User: An arginine stands on a helix beside an exposed strand edge, putting a positive charge next to a hydrophobic patch. That is the site on this target, a nitrile hydratase beta subunit domain-containing protein from Saccharothrix.

The target sequence is: MNELDERAPKPGAQPLWTEGEFANVMHLIAKEQAPRLFAIVEEYGEREDARVAGYGLAHPHHVDVNSVEGDFHLVSQSPERARQLFGISAGSRGVRTHLVWLTNLPEGDEGEG

The starting minibinder, of 74 residues, is: GRFIMIAQAPDGSVDYMEVPIDPDQRARLREFMDSYPPSLSNIEKAATVLKILYGTDDASAFADEEINLFLIDD

How do they meet?

Reply: Every structure and outcome here is computed, with no affinity measurement behind it. The binder's second strand pairs with the target strand carrying His73 and Val75, while its second helix and the following loop lie against the target helix from Arg81 to Ser92. Arg81 is the arginine you describe, and it forms salt bridges with binder Asp15 and Glu65. Each step makes a substitution in the parent, the best design so far, and is judged against it.

User: What does aspartate 15 to asparagine do?

Reply: It makes the design far less likely to bind, by the model. From the second strand, Asp15 hydrogen-bonds to target Ser76 and rests against Arg81 and Leu85. Asparagine keeps the size but drops the charge, so the lost salt bridge is a plausible cause, although the complex is too uncertain to show new contacts.

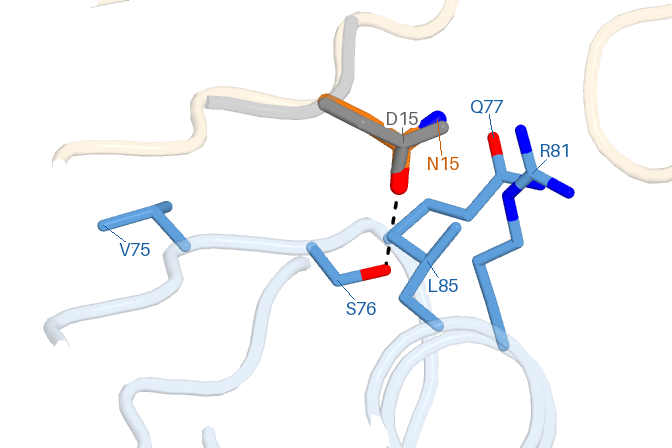
Aspartate 15 to asparagine, with the old side chain gray, the new one orange, and target residues including Ser76 and Arg81 blue. The close-ups each come from a single predicted structure, whose polar contacts are dashed; the description keeps to bonds found in a majority of the models.

User: And glutamate 18 to serine, along the same strand?

Reply: Predicted binding is about the same. Both residues hydrogen-bond to target His73 backbone to backbone, which does not call for a long or charged side chain. The parent stays.

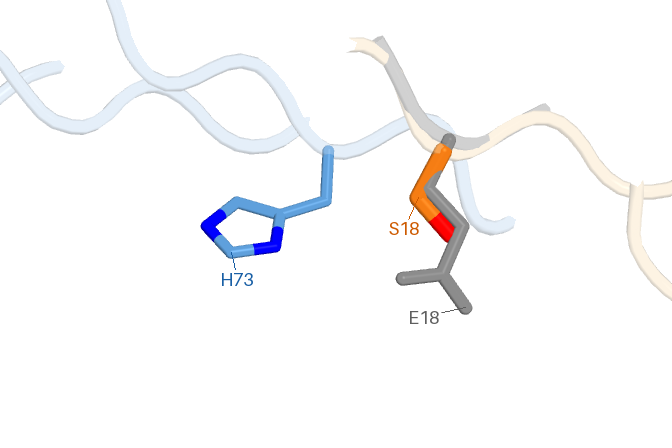
Glutamate 18 to serine beside target His73.

User: What about leucine 50 to valine, in the second helix?

Reply: The model sees little difference. Leu50 leans on target Ile88, which the shorter valine hardly reaches, so that contact seems to contribute little. Leucine remains.

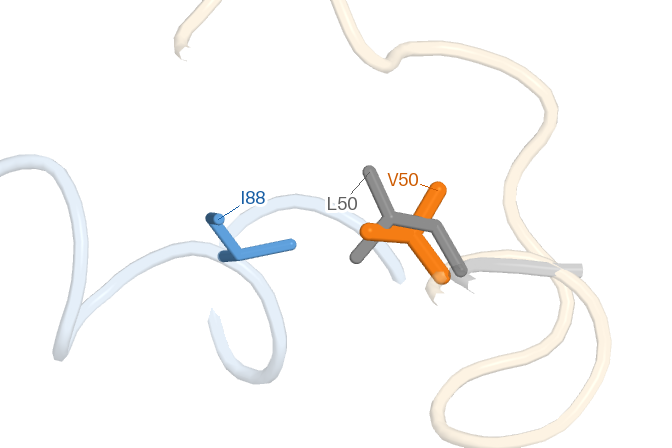
Leucine 50 to valine near target Ile88.

User: How does aspartate 15 to glutamate fare?

Reply: It brings a large predicted loss. Glutamate keeps the hydrogen bond to target Ser76 and the salt bridge with Arg81, but leaves Leu85 and lies against Ser76 and Gln77. Charge alone appears insufficient, and the extra methylene may spoil the fit.

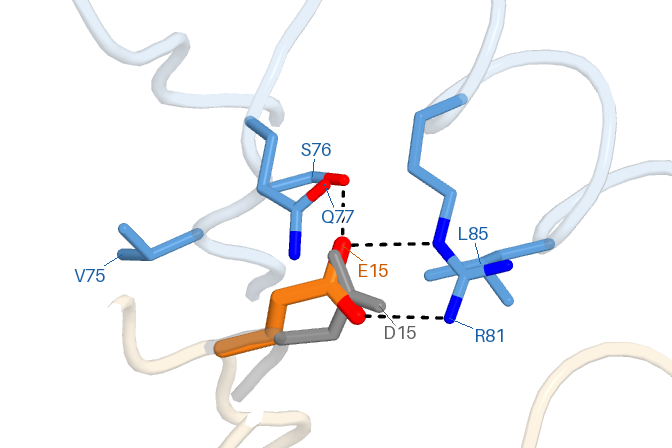
Aspartate 15 to glutamate among target Ser76, Gln77, Arg81 and Leu85.

User: What comes of glutamate 18 to methionine?

Reply: The design is about as likely to bind as its parent, by the model. The backbone bond to target His73 persists, and methionine also settles against that histidine, without evident benefit. It is not carried forward.

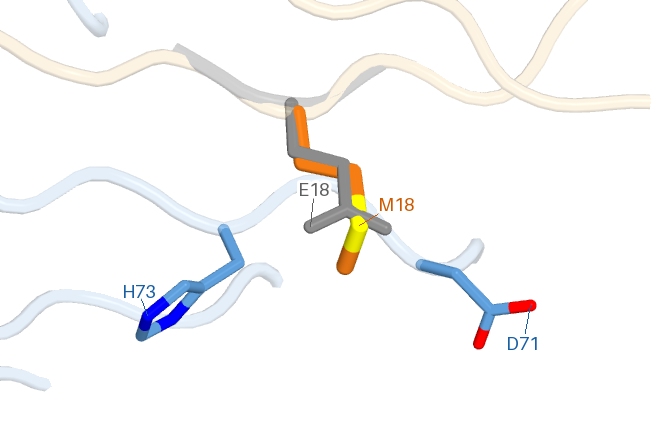
Glutamate 18 to methionine with target Asp71 and His73.

User: And tyrosine 16 to tryptophan, also on the second strand?

Reply: This step is a predicted loss. Tyr16 touches target Val75 and pairs with its backbone. Tryptophan does both and reaches His73 too, so the contacts do not explain the decline.

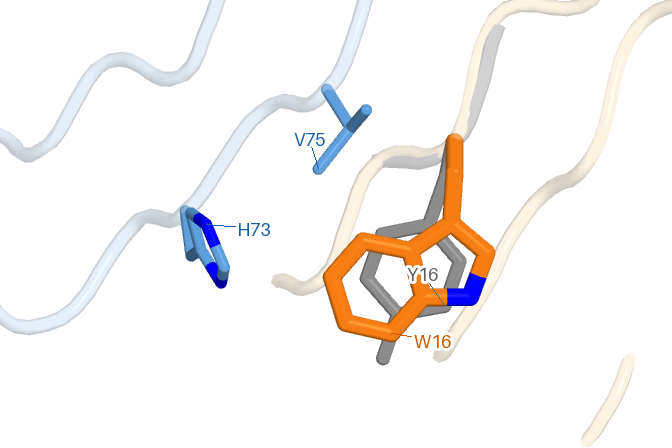
Tyrosine 16 to tryptophan beside target His73 and Val75.

User: What happens with arginine 2 to tryptophan, on the first strand?

Reply: The prediction holds level. Arg2 has a salt bridge with target Asp71 and a hydrogen bond to its backbone, whereas tryptophan simply lies against it. Those polar contacts look dispensable, though the parent keeps arginine.

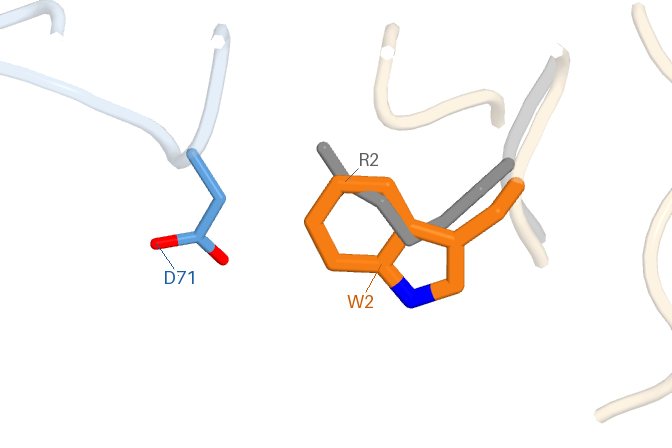
Arginine 2 to tryptophan next to target Asp71.

User: How about tyrosine 54 to arginine, in the second helix?

Reply: Binding becomes less likely, by the model. Tyr54 covers target Ile88 and Ser89, and its backbone hydrogen-bonds to Ser92. Arginine retains only the Ser89 contact. Binder Thr56 also loses touch with Ser92, while binder Ala61 picks up Ile88. A flexible, charged side chain probably covers this part of the helix less well than an aromatic ring.

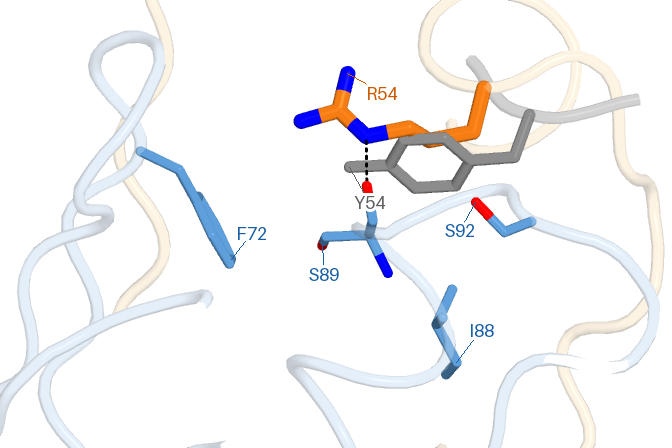
Tyrosine 54 to arginine with target Phe72, Ile88, Ser89 and Ser92.

User: And phenylalanine 62 to tryptophan, in the following loop?

Reply: The predicted loss is large. Either ring sits on the hydrophobic target pair Leu85 and Ile88, but with tryptophan, binder Ala61 comes away from target Gln84. The bulkier ring may displace the loop, although that small change in contacts hardly accounts for so steep a drop.

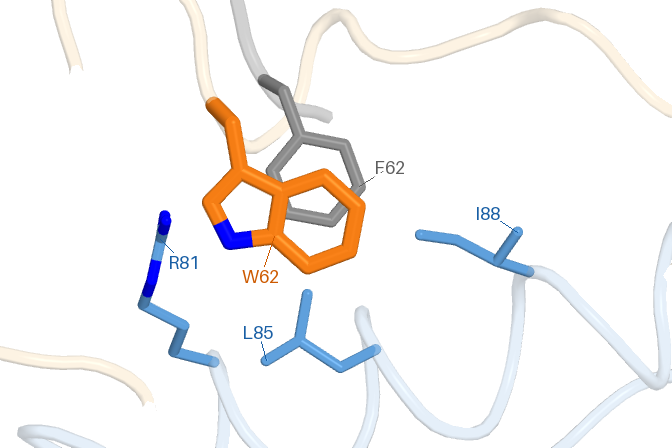
Phenylalanine 62 to tryptophan by target Arg81, Leu85 and Ile88.

User: What does aspartate 15 to tyrosine give?

Reply: A design much less likely to bind, by the model. No reliable arrangement of the complex emerges. Presumably a large neutral ring cannot stand in for the compact carboxylate that links target Ser76 and Arg81.

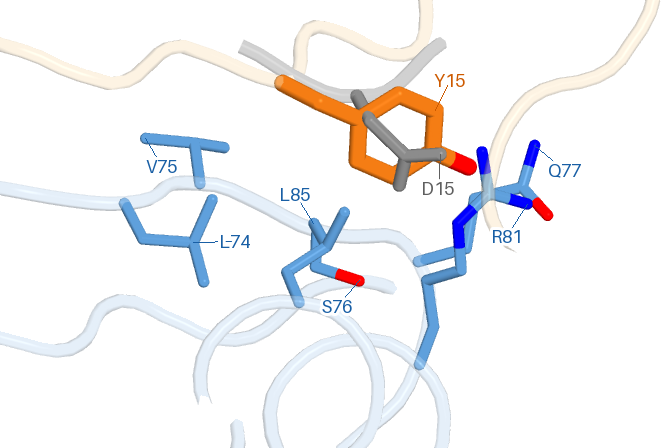
Aspartate 15 to tyrosine amid target residues including Ser76, Arg81 and Leu85.

User: What about glutamate 65 to tyrosine, in the loop?

Reply: That is a predicted gain, and Tyr65 enters the parent. The salt bridge to target Arg81 gives way to a hydrogen bond and close packing against the same residue. Arginine has a flat guanidinium group and a hydrocarbon stem, either of which can suit an aromatic neighbor. With binder Asp15 already supplying a negative charge, a ring may be worth more here than another acid.

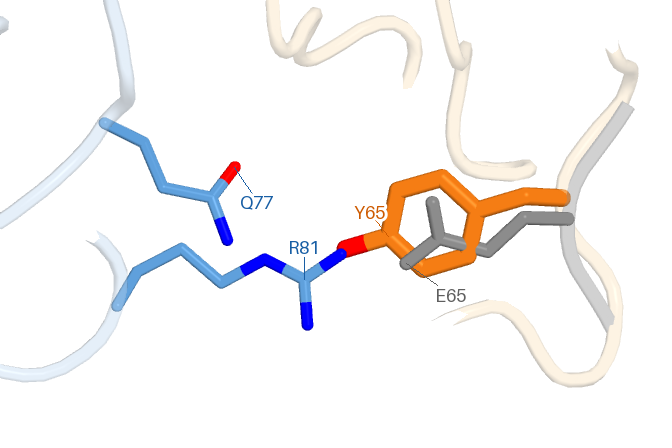
Glutamate 65 to tyrosine near target Gln77 and Arg81.

User: And valine 19 to phenylalanine, on the second strand?

Reply: The design is more likely to bind, by the model, so Phe19 is carried forward with Tyr65. Like valine, it contacts target Phe72. Relative to the parent, binder Pro20 gains contact with Phe72, and binder Arg2 with target Asp71. The larger aromatic side chain plausibly seats this end of the strand more snugly.

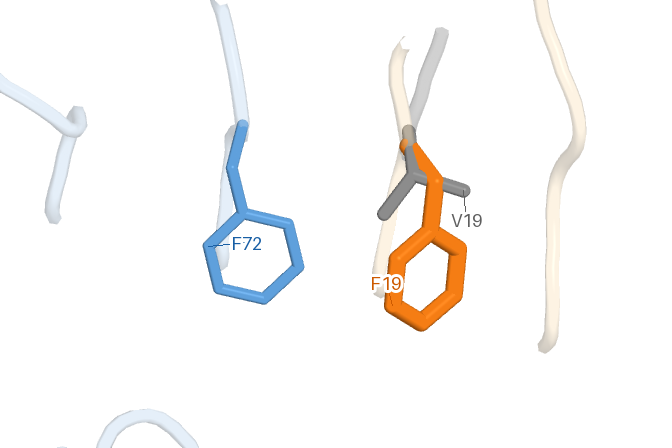
Valine 19 to phenylalanine against target Phe72.

User: How does tyrosine 16 to tryptophan behave in this parent?

Reply: Here predicted binding barely moves. As before, tryptophan keeps the contacts with target Val75 and adds His73. The earlier penalty therefore seems to depend on the rest of the design. Tyr16 stays.

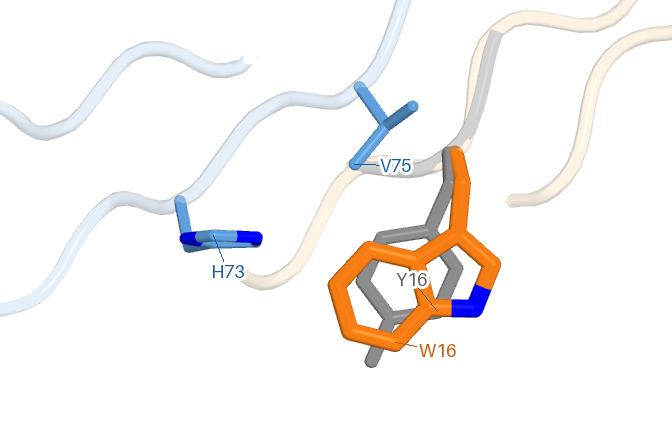
Tyrosine 16 to tryptophan alongside target His73 and Val75.

User: What follows from serine 13 to glycine, early in that strand?

Reply: Neither a gain nor a loss is predicted. Ser13 rests against target Gln77, and glycine only grazes it, suggesting that this peripheral contact carries little weight. Serine is retained.

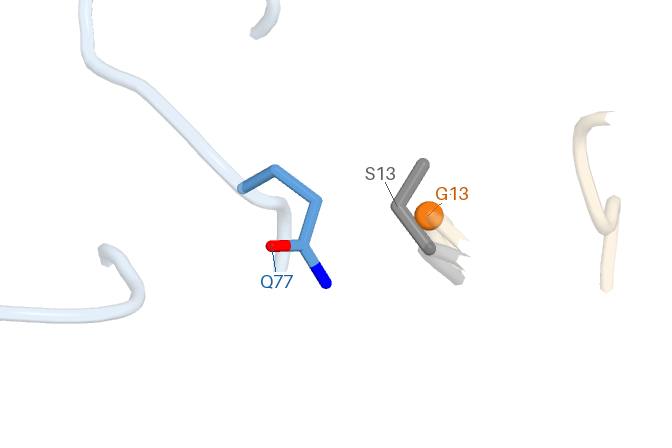
Serine 13 to glycine near target Gln77.

User: And valine 14 to proline, next door?

Reply: By the model, the likelihood of binding is much the same. Both residues only brush target Val75, Ser76 and Gln77. Farther off, binder Arg2 loses its hydrogen bond and packing with target Asp71. Proline often disrupts strands, yet it appears tolerated here. The parent is unchanged.

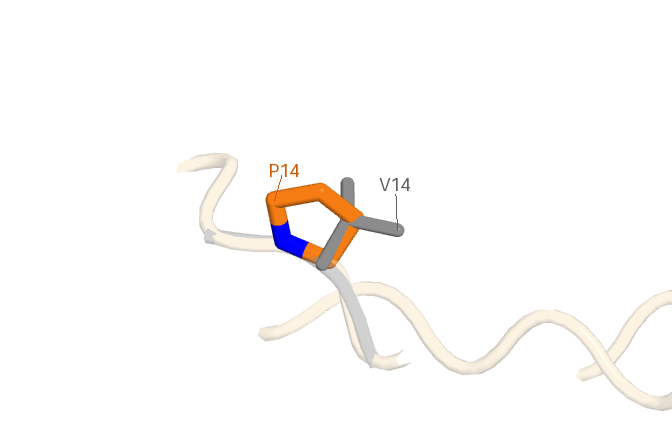
Valine 14 to proline, with no target residue close enough to be drawn.

User: What does tyrosine 16 to arginine do?

Reply: It leaves the prediction roughly where it is, and is not adopted. Packing against target Val75 disappears while the backbone hydrogen bond survives, and binder Arg2 sheds the same contacts with target Asp71. In this parent, strand pairing seems to be enough at position 16.

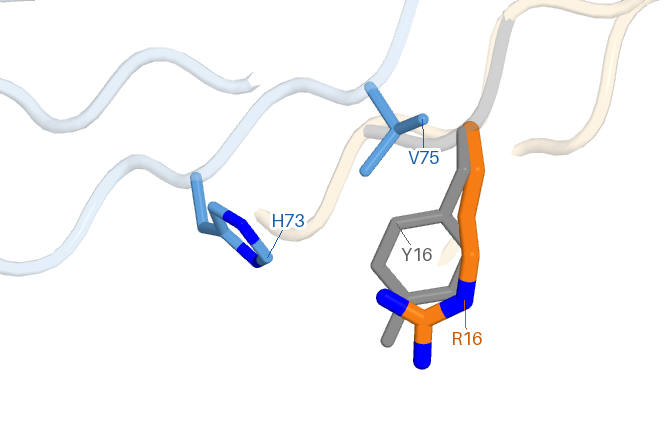
Tyrosine 16 to arginine beside target His73 and Val75.

User: How about proline 20 to arginine, at the far end of the strand?

Reply: The model predicts a gain, and Arg20 joins the parent. Pro20 lies against target Gly70, Asp71 and Phe72. Arginine keeps only Asp71 of these, but forms a backbone-to-backbone hydrogen bond with it, while binder Arg2 gives up its own hydrogen bond and packing there. Proline has no amide hydrogen to donate, so replacing it probably lets the strand pairing extend. Whether the arginine side chain itself matters is unresolved.

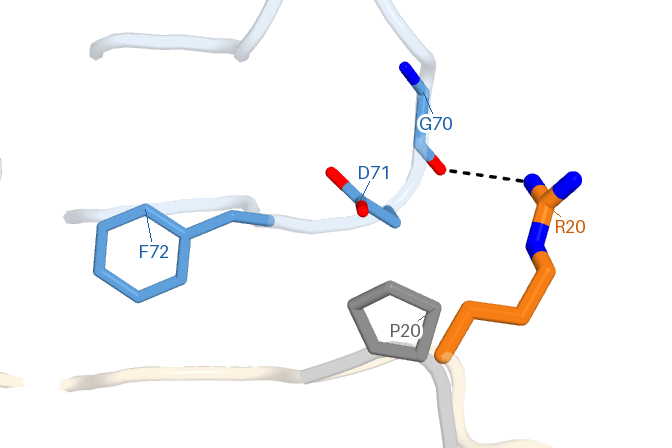
Proline 20 to arginine with target Gly70, Asp71 and Phe72.

User: And aspartate 15 to glutamine?

Reply: A large predicted loss results. Glutamine still hydrogen-bonds to target Ser76 and touches Leu85, but has neither the salt bridge nor the packing with Arg81. Taken with asparagine, glutamate and tyrosine, this suggests the position needs both negative charge and short reach.

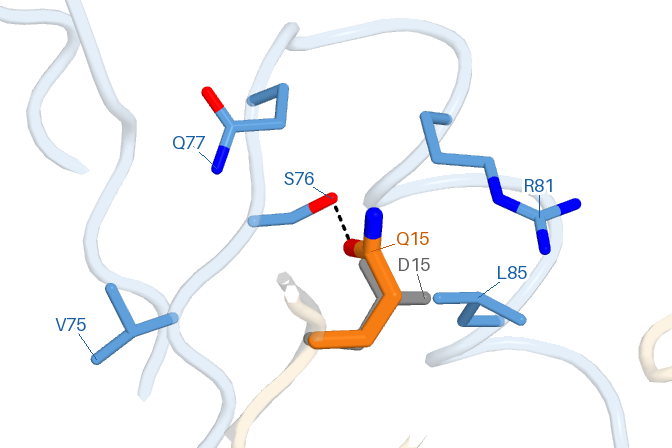
Aspartate 15 to glutamine among target Ser76, Arg81 and Leu85.

User: What happens with methionine 17 to isoleucine, mid-strand?

Reply: The design is less likely to bind, by the model. Both side chains contact target Phe72, but with isoleucine the backbone of binder Tyr54 loses its hydrogen bond to target Ser92. A stiffer, branched residue may fit less easily and shift how the helices meet.

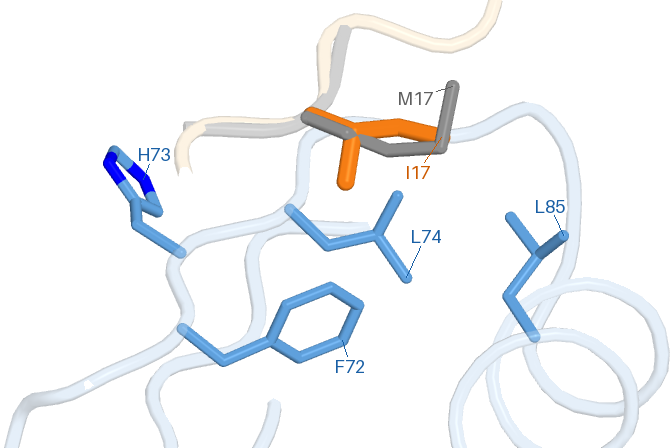
Methionine 17 to isoleucine near target Phe72, His73, Leu74 and Leu85.

User: Which design is best overall?

Reply: The one combining glutamate 65 to tyrosine, valine 19 to phenylalanine and proline 20 to arginine. By the model it is far more likely to bind than the starting design, and its interface is predicted with confidence.

Its sequence is: GRFIMIAQAPDGSVDYMEFRIDPDQRARLREFMDSYPPSLSNIEKAATVLKILYGTDDASAFADYEINLFLIDD

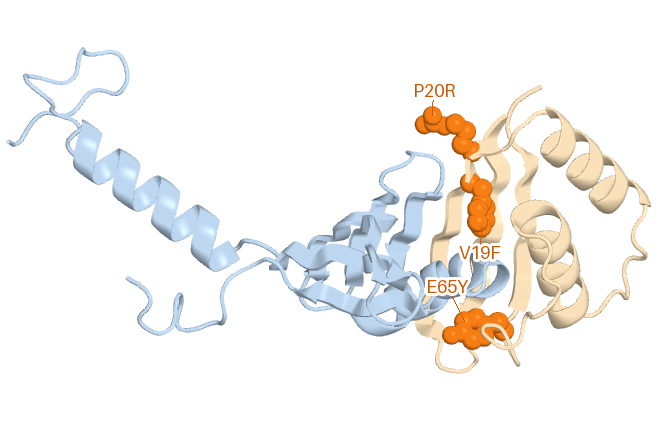
The whole final complex, with the target pale blue, the binder pale orange, and side chains that differ from the start as orange spheres.

User: So what does this target want from a binder?

Reply: The predictions favor a strand that pairs with the backbone of target Val75, His73 and Asp71 through binder positions 16, 18 and 20. Side chains are fairly interchangeable at 18, while 20 does better with arginine than proline, probably because of the freed amide. Around target Arg81, they favor a short acid, Asp15, together with an aromatic hydrogen-bonding partner, Tyr65. Target Phe72 is best met by flexible Met17 and aromatic Phe19, and the helical patch at target Leu85 and Ile88 by the rings of Phe62 and Tyr54.

Binder positions 2, 13, 14 and 50 tolerate the substitutions tried, without predicted benefit. Above all, the predictions argue against changing the charge or length of Asp15 and against enlarging Phe62 to tryptophan. They also disfavor arginine at 54, isoleucine at 17 and, at least in the starting design, tryptophan at 16.